# Fitting a nanobody to initiation factor IF-3

Let's begin with the surface this nanobody covered on its target, bacterial translation initiation factor IF-3. It was a patch of strands and loops beside a helix, with hydrophobic side chains bordered by charged ones. Nothing you'll see was made or tested at the bench: both structures and outcomes were computed.

The target sequence: MTLRARINNQIRVPEVRVIDDAGKMVGIMKTEEALALAREKEVDLVEISPQAKPPVVKLLNYDKYRYQQEKAAQEAKKKVKKVTMKGIRLSIRIGEHDLNFKSKQTVEFVQEGNKVKVDVVMRGREQAHPELAFDLIKKFQSLITIPFIKEAGPTKMGNTVSIIIGPQSK

The starting nanobody: QVQLQESGGGLVQPGGSLRLSCAASGTISKRSSMGWYRQAPGKERELVASIFSLGNTYYAESVEGRFTISRDNVKNTLYLQMNSLKPEDTAMYYCRDRLSGSWGQGTQVTVSS

I've numbered each chain sequentially, without an antibody numbering scheme. Each mutant was built from, and compared with, the best design up to that point, which I'll call the working design.

## 1. Binder positions 31, 53 and 54

The first mutant changed arginine 31 to alanine, serine 53 to arginine and leucine 54 to lysine. Arg31 had grazed the target's Glu33, Ser53 had hydrogen-bonded to it, and Leu54 had rested on the target's Ile28 and Met29.

For these swaps, the model expected binding to fall sharply. No reliable pose emerged. A charge may have been unwelcome on that hydrophobic patch, but I couldn't separate the swaps.

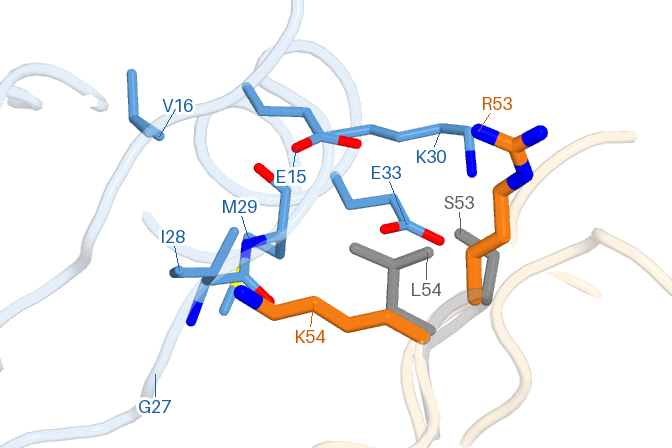
Serine 53 to arginine and leucine 54 to lysine, overlaid on the earlier pose near target Ile28, Met29 and Glu33, with old side chains gray, new ones orange and target residues blue. Dashes in these pictures mark polar contacts in a single prediction; the text counts only contacts that most of the models share.

## 2. Binder positions 54, 56 and 99

Next came leucine 54 to phenylalanine, asparagine 56 to proline and leucine 99 to threonine. Leu54 had covered the target's Ile28 and Met29, Asn56 had hydrogen-bonded to its Val26 backbone, and Leu99 had brushed its Glu32.

This mutant was predicted to be strongly affinity-lowering, and it couldn't be placed with confidence. Proline, which donates no hydrogen bond and constrains a loop, was one plausible culprit.

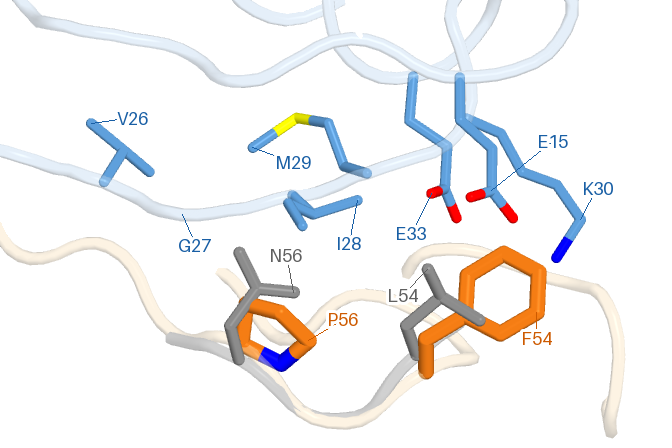
Leucine 54 to phenylalanine and asparagine 56 to proline, overlaid on the earlier pose beside target Val26, Ile28 and Met29.

## 3. Binder position 52

Here we had phenylalanine 52 to tyrosine. The original ring lay against the target's Met29, Glu33 and Leu37.

On the prediction, I'd call this a loser for binding. The pose became uncertain, perhaps because the added hydroxyl was hard to accommodate in a largely greasy spot.

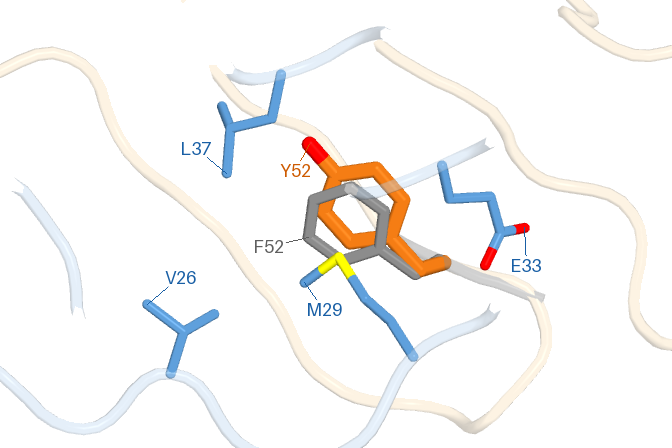
Phenylalanine 52 to tyrosine, with target Met29, Glu33 and Leu37.

## 4. Binder position 56

Now consider asparagine 56 to serine, at the residue that bonded to the backbone of the target's Val26.

The modelled interaction benefited, and this became the working design. Ser56 sat against the target's Gly27 and bonded to its Ile28 backbone, while the binder's Leu54 also reached target Glu15. The shorter side chain probably let CDR2 settle closer to the strand.

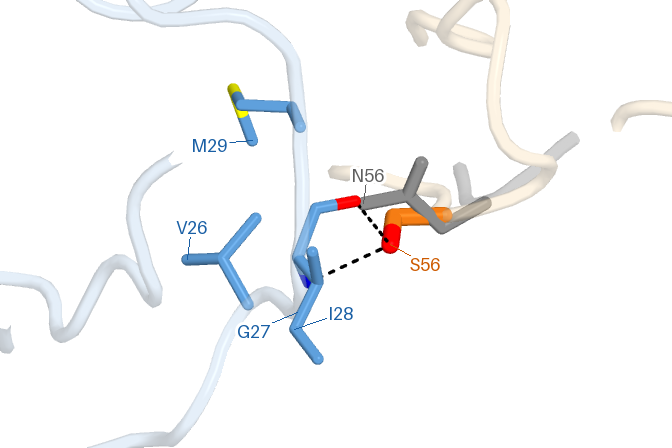
Asparagine 56 to serine, along target Val26, Gly27 and Ile28.

## 5. Binder positions 33, 53 and 54

This mutant combined serine 33 to asparagine, serine 53 to histidine and leucine 54 to glycine. Both serines had touched the target's Glu33, and the leucine its Glu15, Ile28 and Met29.

Judged against the working design, the predicted hold was far looser, with no dependable pose. Crowding the glutamate or stripping away the leucine's packing could each have been responsible.

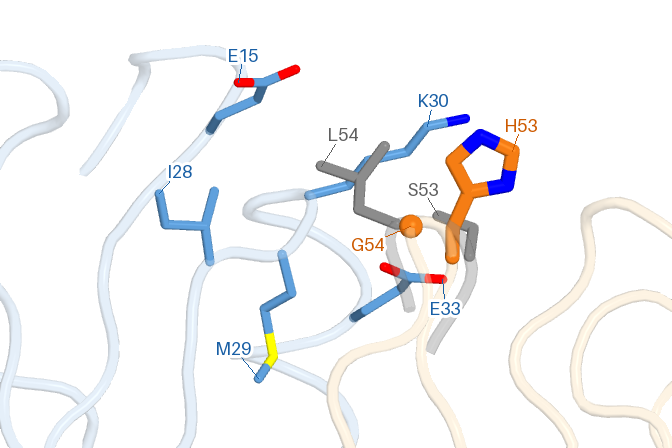
Serine 53 to histidine and leucine 54 to glycine, overlaid on the earlier pose near target Ile28, Met29 and Glu33.

## 6. Binder positions 58 and 96

Then came tyrosine 58 to histidine and arginine 96 to histidine. Tyr58 had lain across the target's Val26, Leu37 and Lys41, hydrogen-bonding to the lysine. Arg96 had formed a salt bridge with its Glu40.

The model expected binding to fall. His58 kept only Val26, and His96 had no lasting contact. The binder's Phe52 traded target Glu33 for Val26, Tyr59 bonded to target Lys24, and Arg98 met target Leu37, but these shifts apparently didn't compensate.

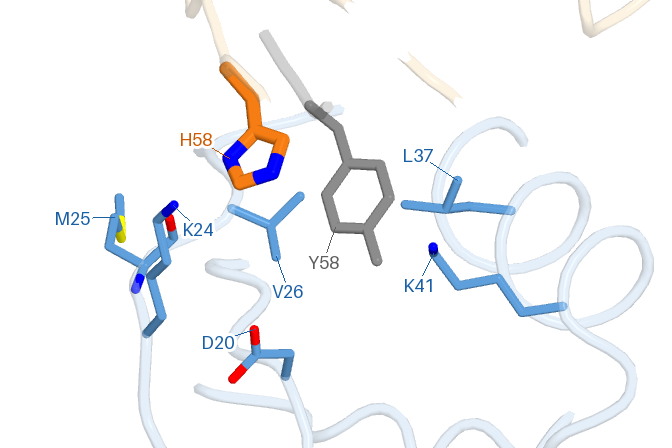
Tyrosine 58 to histidine, among target Val26, Leu37 and Lys41.

## 7. Binder position 96

Arginine 96 to asparagine altered only the residue bridging to the target's Glu40.

The swap was classed as affinity-lowering in the prediction. Asn96 made no persistent contact. Like histidine, it presumably lacked the reach and dependable positive charge that suit a glutamate.

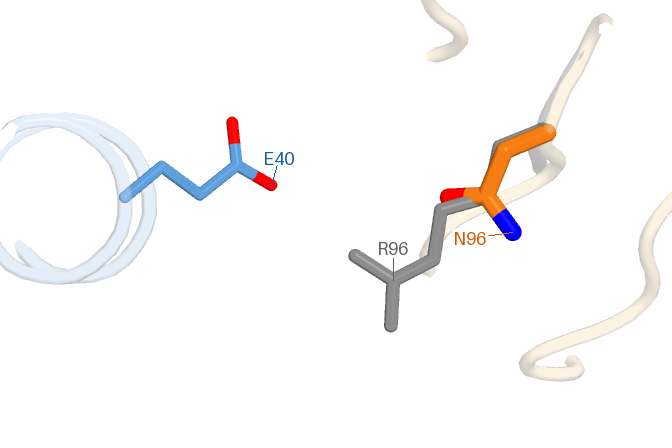
Arginine 96 to asparagine, opposite target Glu40.

## 8. Binder positions 33, 53 and 100

Here the swaps were serine 33 to alanine, serine 53 to threonine and serine 100 to arginine. Ser33 had leaned on the target's Glu33, Ser53 had hydrogen-bonded to it, and Ser100 had no regular partner.

I'd call this a predicted winner for binding, and all three swaps entered the working design. Ala33 still touched the glutamate, Thr53 kept the hydrogen bonding and added packing, and Arg100 found no steady partner. Threonine's extra methyl may have helped, though it was never tried alone.

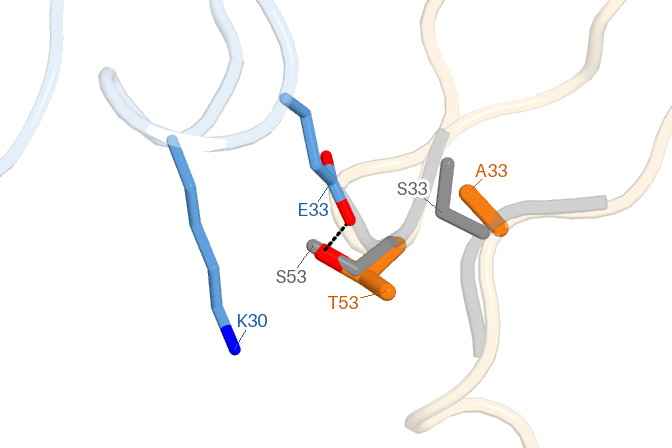
Serine 53 to threonine and serine 33 to alanine, near target Lys30 and Glu33.

## 9. Binder positions 33 and 98

We moved to alanine 33 to leucine and arginine 98 to tyrosine. The alanine had touched the target's Glu33, and the arginine had paired with its Glu40.

The computed interaction suffered badly, and no convincing pose remained. Added bulk at 33, the loss of the charge at 98, or both might explain it.

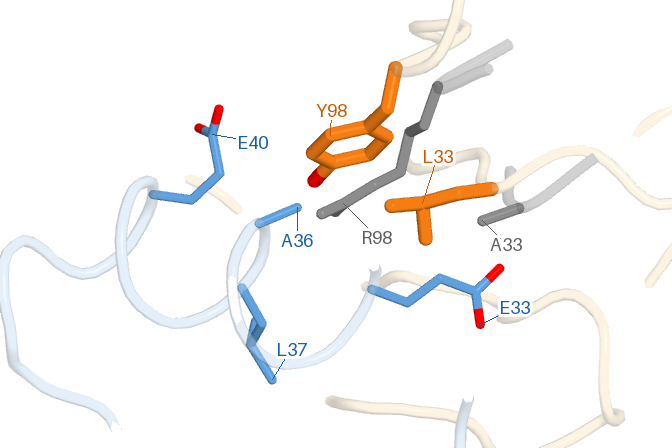
Arginine 98 to tyrosine and alanine 33 to leucine, facing target Glu33, Leu37 and Glu40.

## 10. Binder position 56

Serine 56 to asparagine restored the starting residue. The serine had been nestled against the target's Gly27 and bonded to its Ile28 backbone.

Against the working design, the predicted grip was much looser, and the placement was unreliable. That fitted a preference for the smaller side chain, although asparagine had allowed a pose in the starting nanobody.

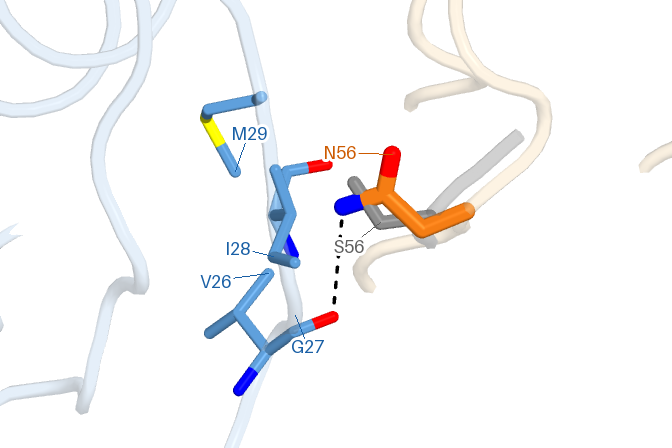
Serine 56 to asparagine, beside target Gly27 and Ile28.

## 11. Binder positions 33 and 57

This mutant paired alanine 33 to tyrosine with threonine 57 to tryptophan. Ala33 had met the target's Glu33, while Thr57 only skimmed its Val26.

The model expected binding to drop steeply, and offered no trustworthy pose. Either ring might have been too large. Every mutant that enlarged position 33 had fared poorly, though always with other swaps aboard.

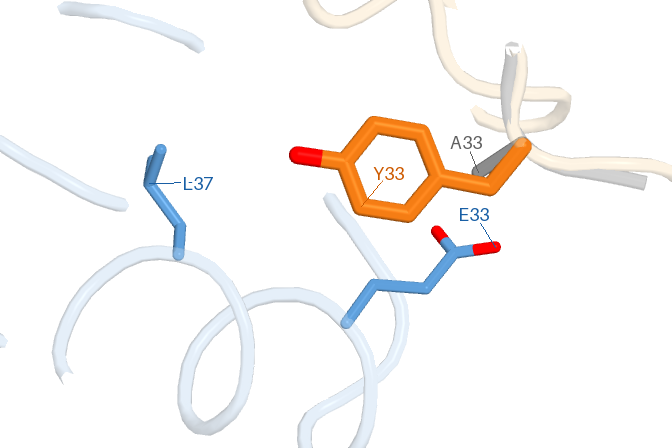
Alanine 33 to tyrosine, overlaid on the earlier pose near target Glu33 and Leu37.

## 12. Binder position 52

Next was phenylalanine 52 to isoleucine, replacing a ring that rested on the target's Met29 and Glu33.

This was predicted to be heavily affinity-lowering, with no clear pose. Taken with the tyrosine result, it suggested that the site favored a flat, nonpolar ring, and that hydrophobicity alone wasn't enough.

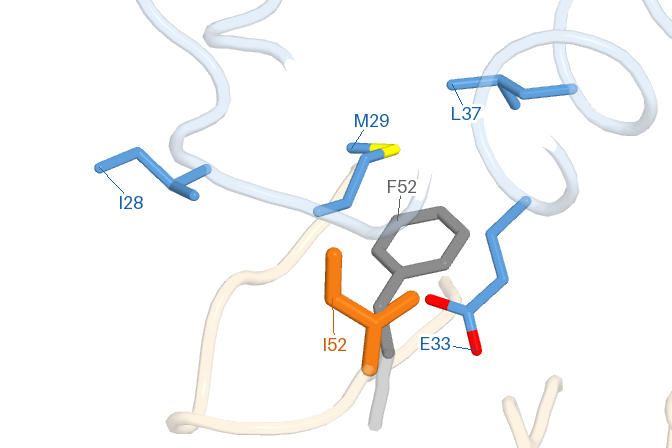
Phenylalanine 52 to isoleucine, overlaid on the earlier pose by target Met29, Glu33 and Leu37.

## 13. Binder positions 57 and 99

Now take threonine 57 to valine and leucine 99 to alanine. Thr57 had just brushed the target's Val26, and Leu99 no longer had a consistent contact.

Going by the model, I'd call this a winner for binding, and the working design took both swaps. Val57 still only grazed Val26, and Ala99 made no stable contact, so the contacts didn't explain the gain.

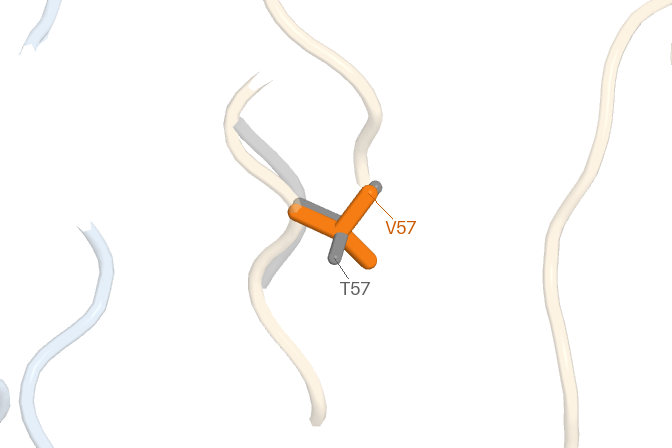
Threonine 57 to valine, with no target residue near enough to be drawn.

## 14. Binder positions 54 and 59

Here we had leucine 54 to phenylalanine and tyrosine 59 to phenylalanine. Leu54 had covered the target's Glu15, Ile28 and Met29, and Tyr59 had lightly touched its Lys24.

The predicted interaction suffered. Phe54 kept the leucine's partners and added target Lys30, the binder's Ala33 regained target Glu33, and Phe59 lost touch with the lysine. The ring may have fitted less well, or the hydroxyl at 59 may have mattered; extra contacts didn't guarantee improvement.

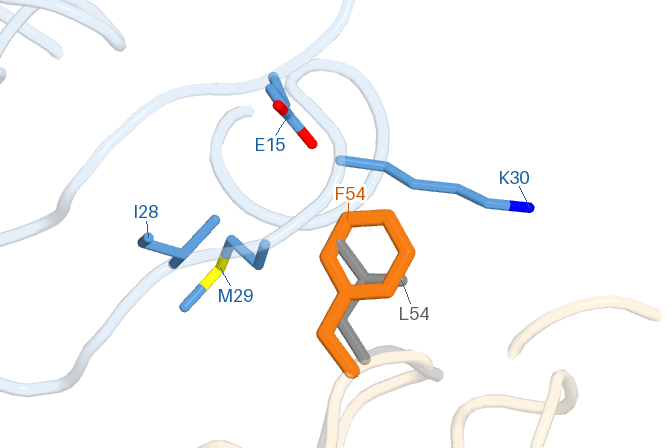
Leucine 54 to phenylalanine, over target Glu15, Ile28, Met29 and Lys30.

## 15. Binder position 56

Serine 56 to asparagine returned on this newer background, where the serine still engaged the target's Gly27 and Ile28 backbone.

Compared with the working design, the modelled hold was far looser. This time there was a pose: Asn56 bonded to the target's Val26 backbone, and the binder's Leu54 lost target Glu15. That reversed the changes in mutant 4, supporting the idea that serine seated the loop better.

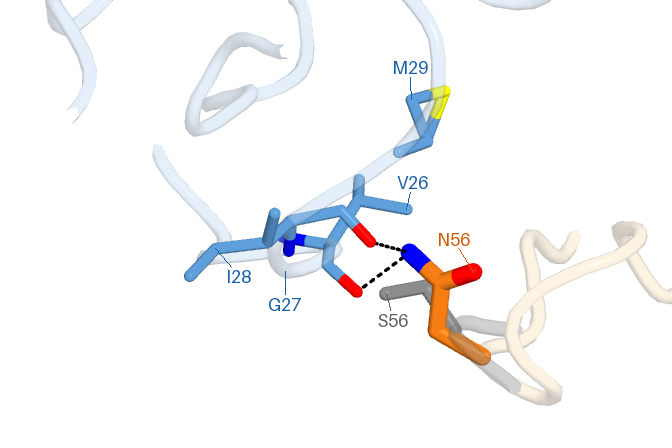
Serine 56 to asparagine, next to target Val26, Gly27 and Ile28.

## What this target wanted

The best design overall was mutant 13: QVQLQESGGGLVQPGGSLRLSCAASGTISKRSAMGWYRQAPGKERELVASIFTLGSVYYAESVEGRFTISRDNVKNTLYLQMNSLKPEDTAMYYCRDRARGSWGQGTQVTVSS

It carried the new residues Ala33, Thr53, Ser56, Val57, Ala99 and Arg100. Its predicted binding was far better than the starting nanobody's, with moderate confidence in the interface.

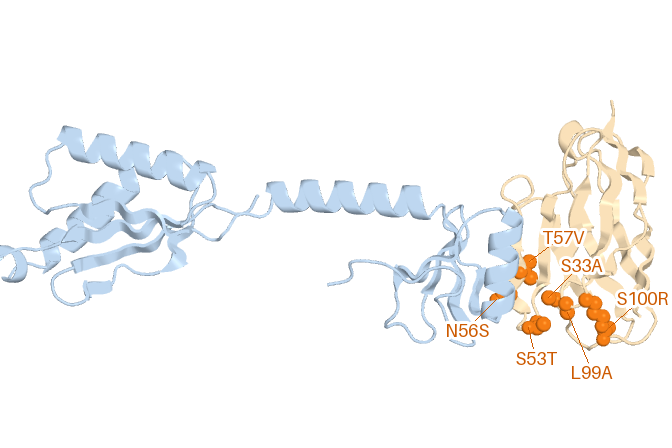
The whole final complex, with the target pale blue, the binder pale orange and side chains that differ from the start as orange spheres.

So what did the predictions favor? In CDR2, they favored Phe52's plain ring on the target's Met29, Glu33 and Leu37, and a small serine at 56 against its strand backbone. Single swaps supported both. With less certainty, they favored a small hydroxyl residue at 53 for target Glu33, leucine at 54 over target Ile28 and Met29, and Tyr58 spanning target Val26, Leu37 and Lys41.

The target's Glu40 suited long, positive side chains at binder positions 96 and 98, with the clearer evidence at 96. The framework's Tyr37 and Glu64 met target Glu40 and Lys24, respectively, but were never varied.

The predictions argued against tyrosine or isoleucine at 52, asparagine at 56 and giving up the salt bridges to Glu40. More tentatively, they discouraged bulk at binder positions 33 and 53, where the nanobody met the target's helix.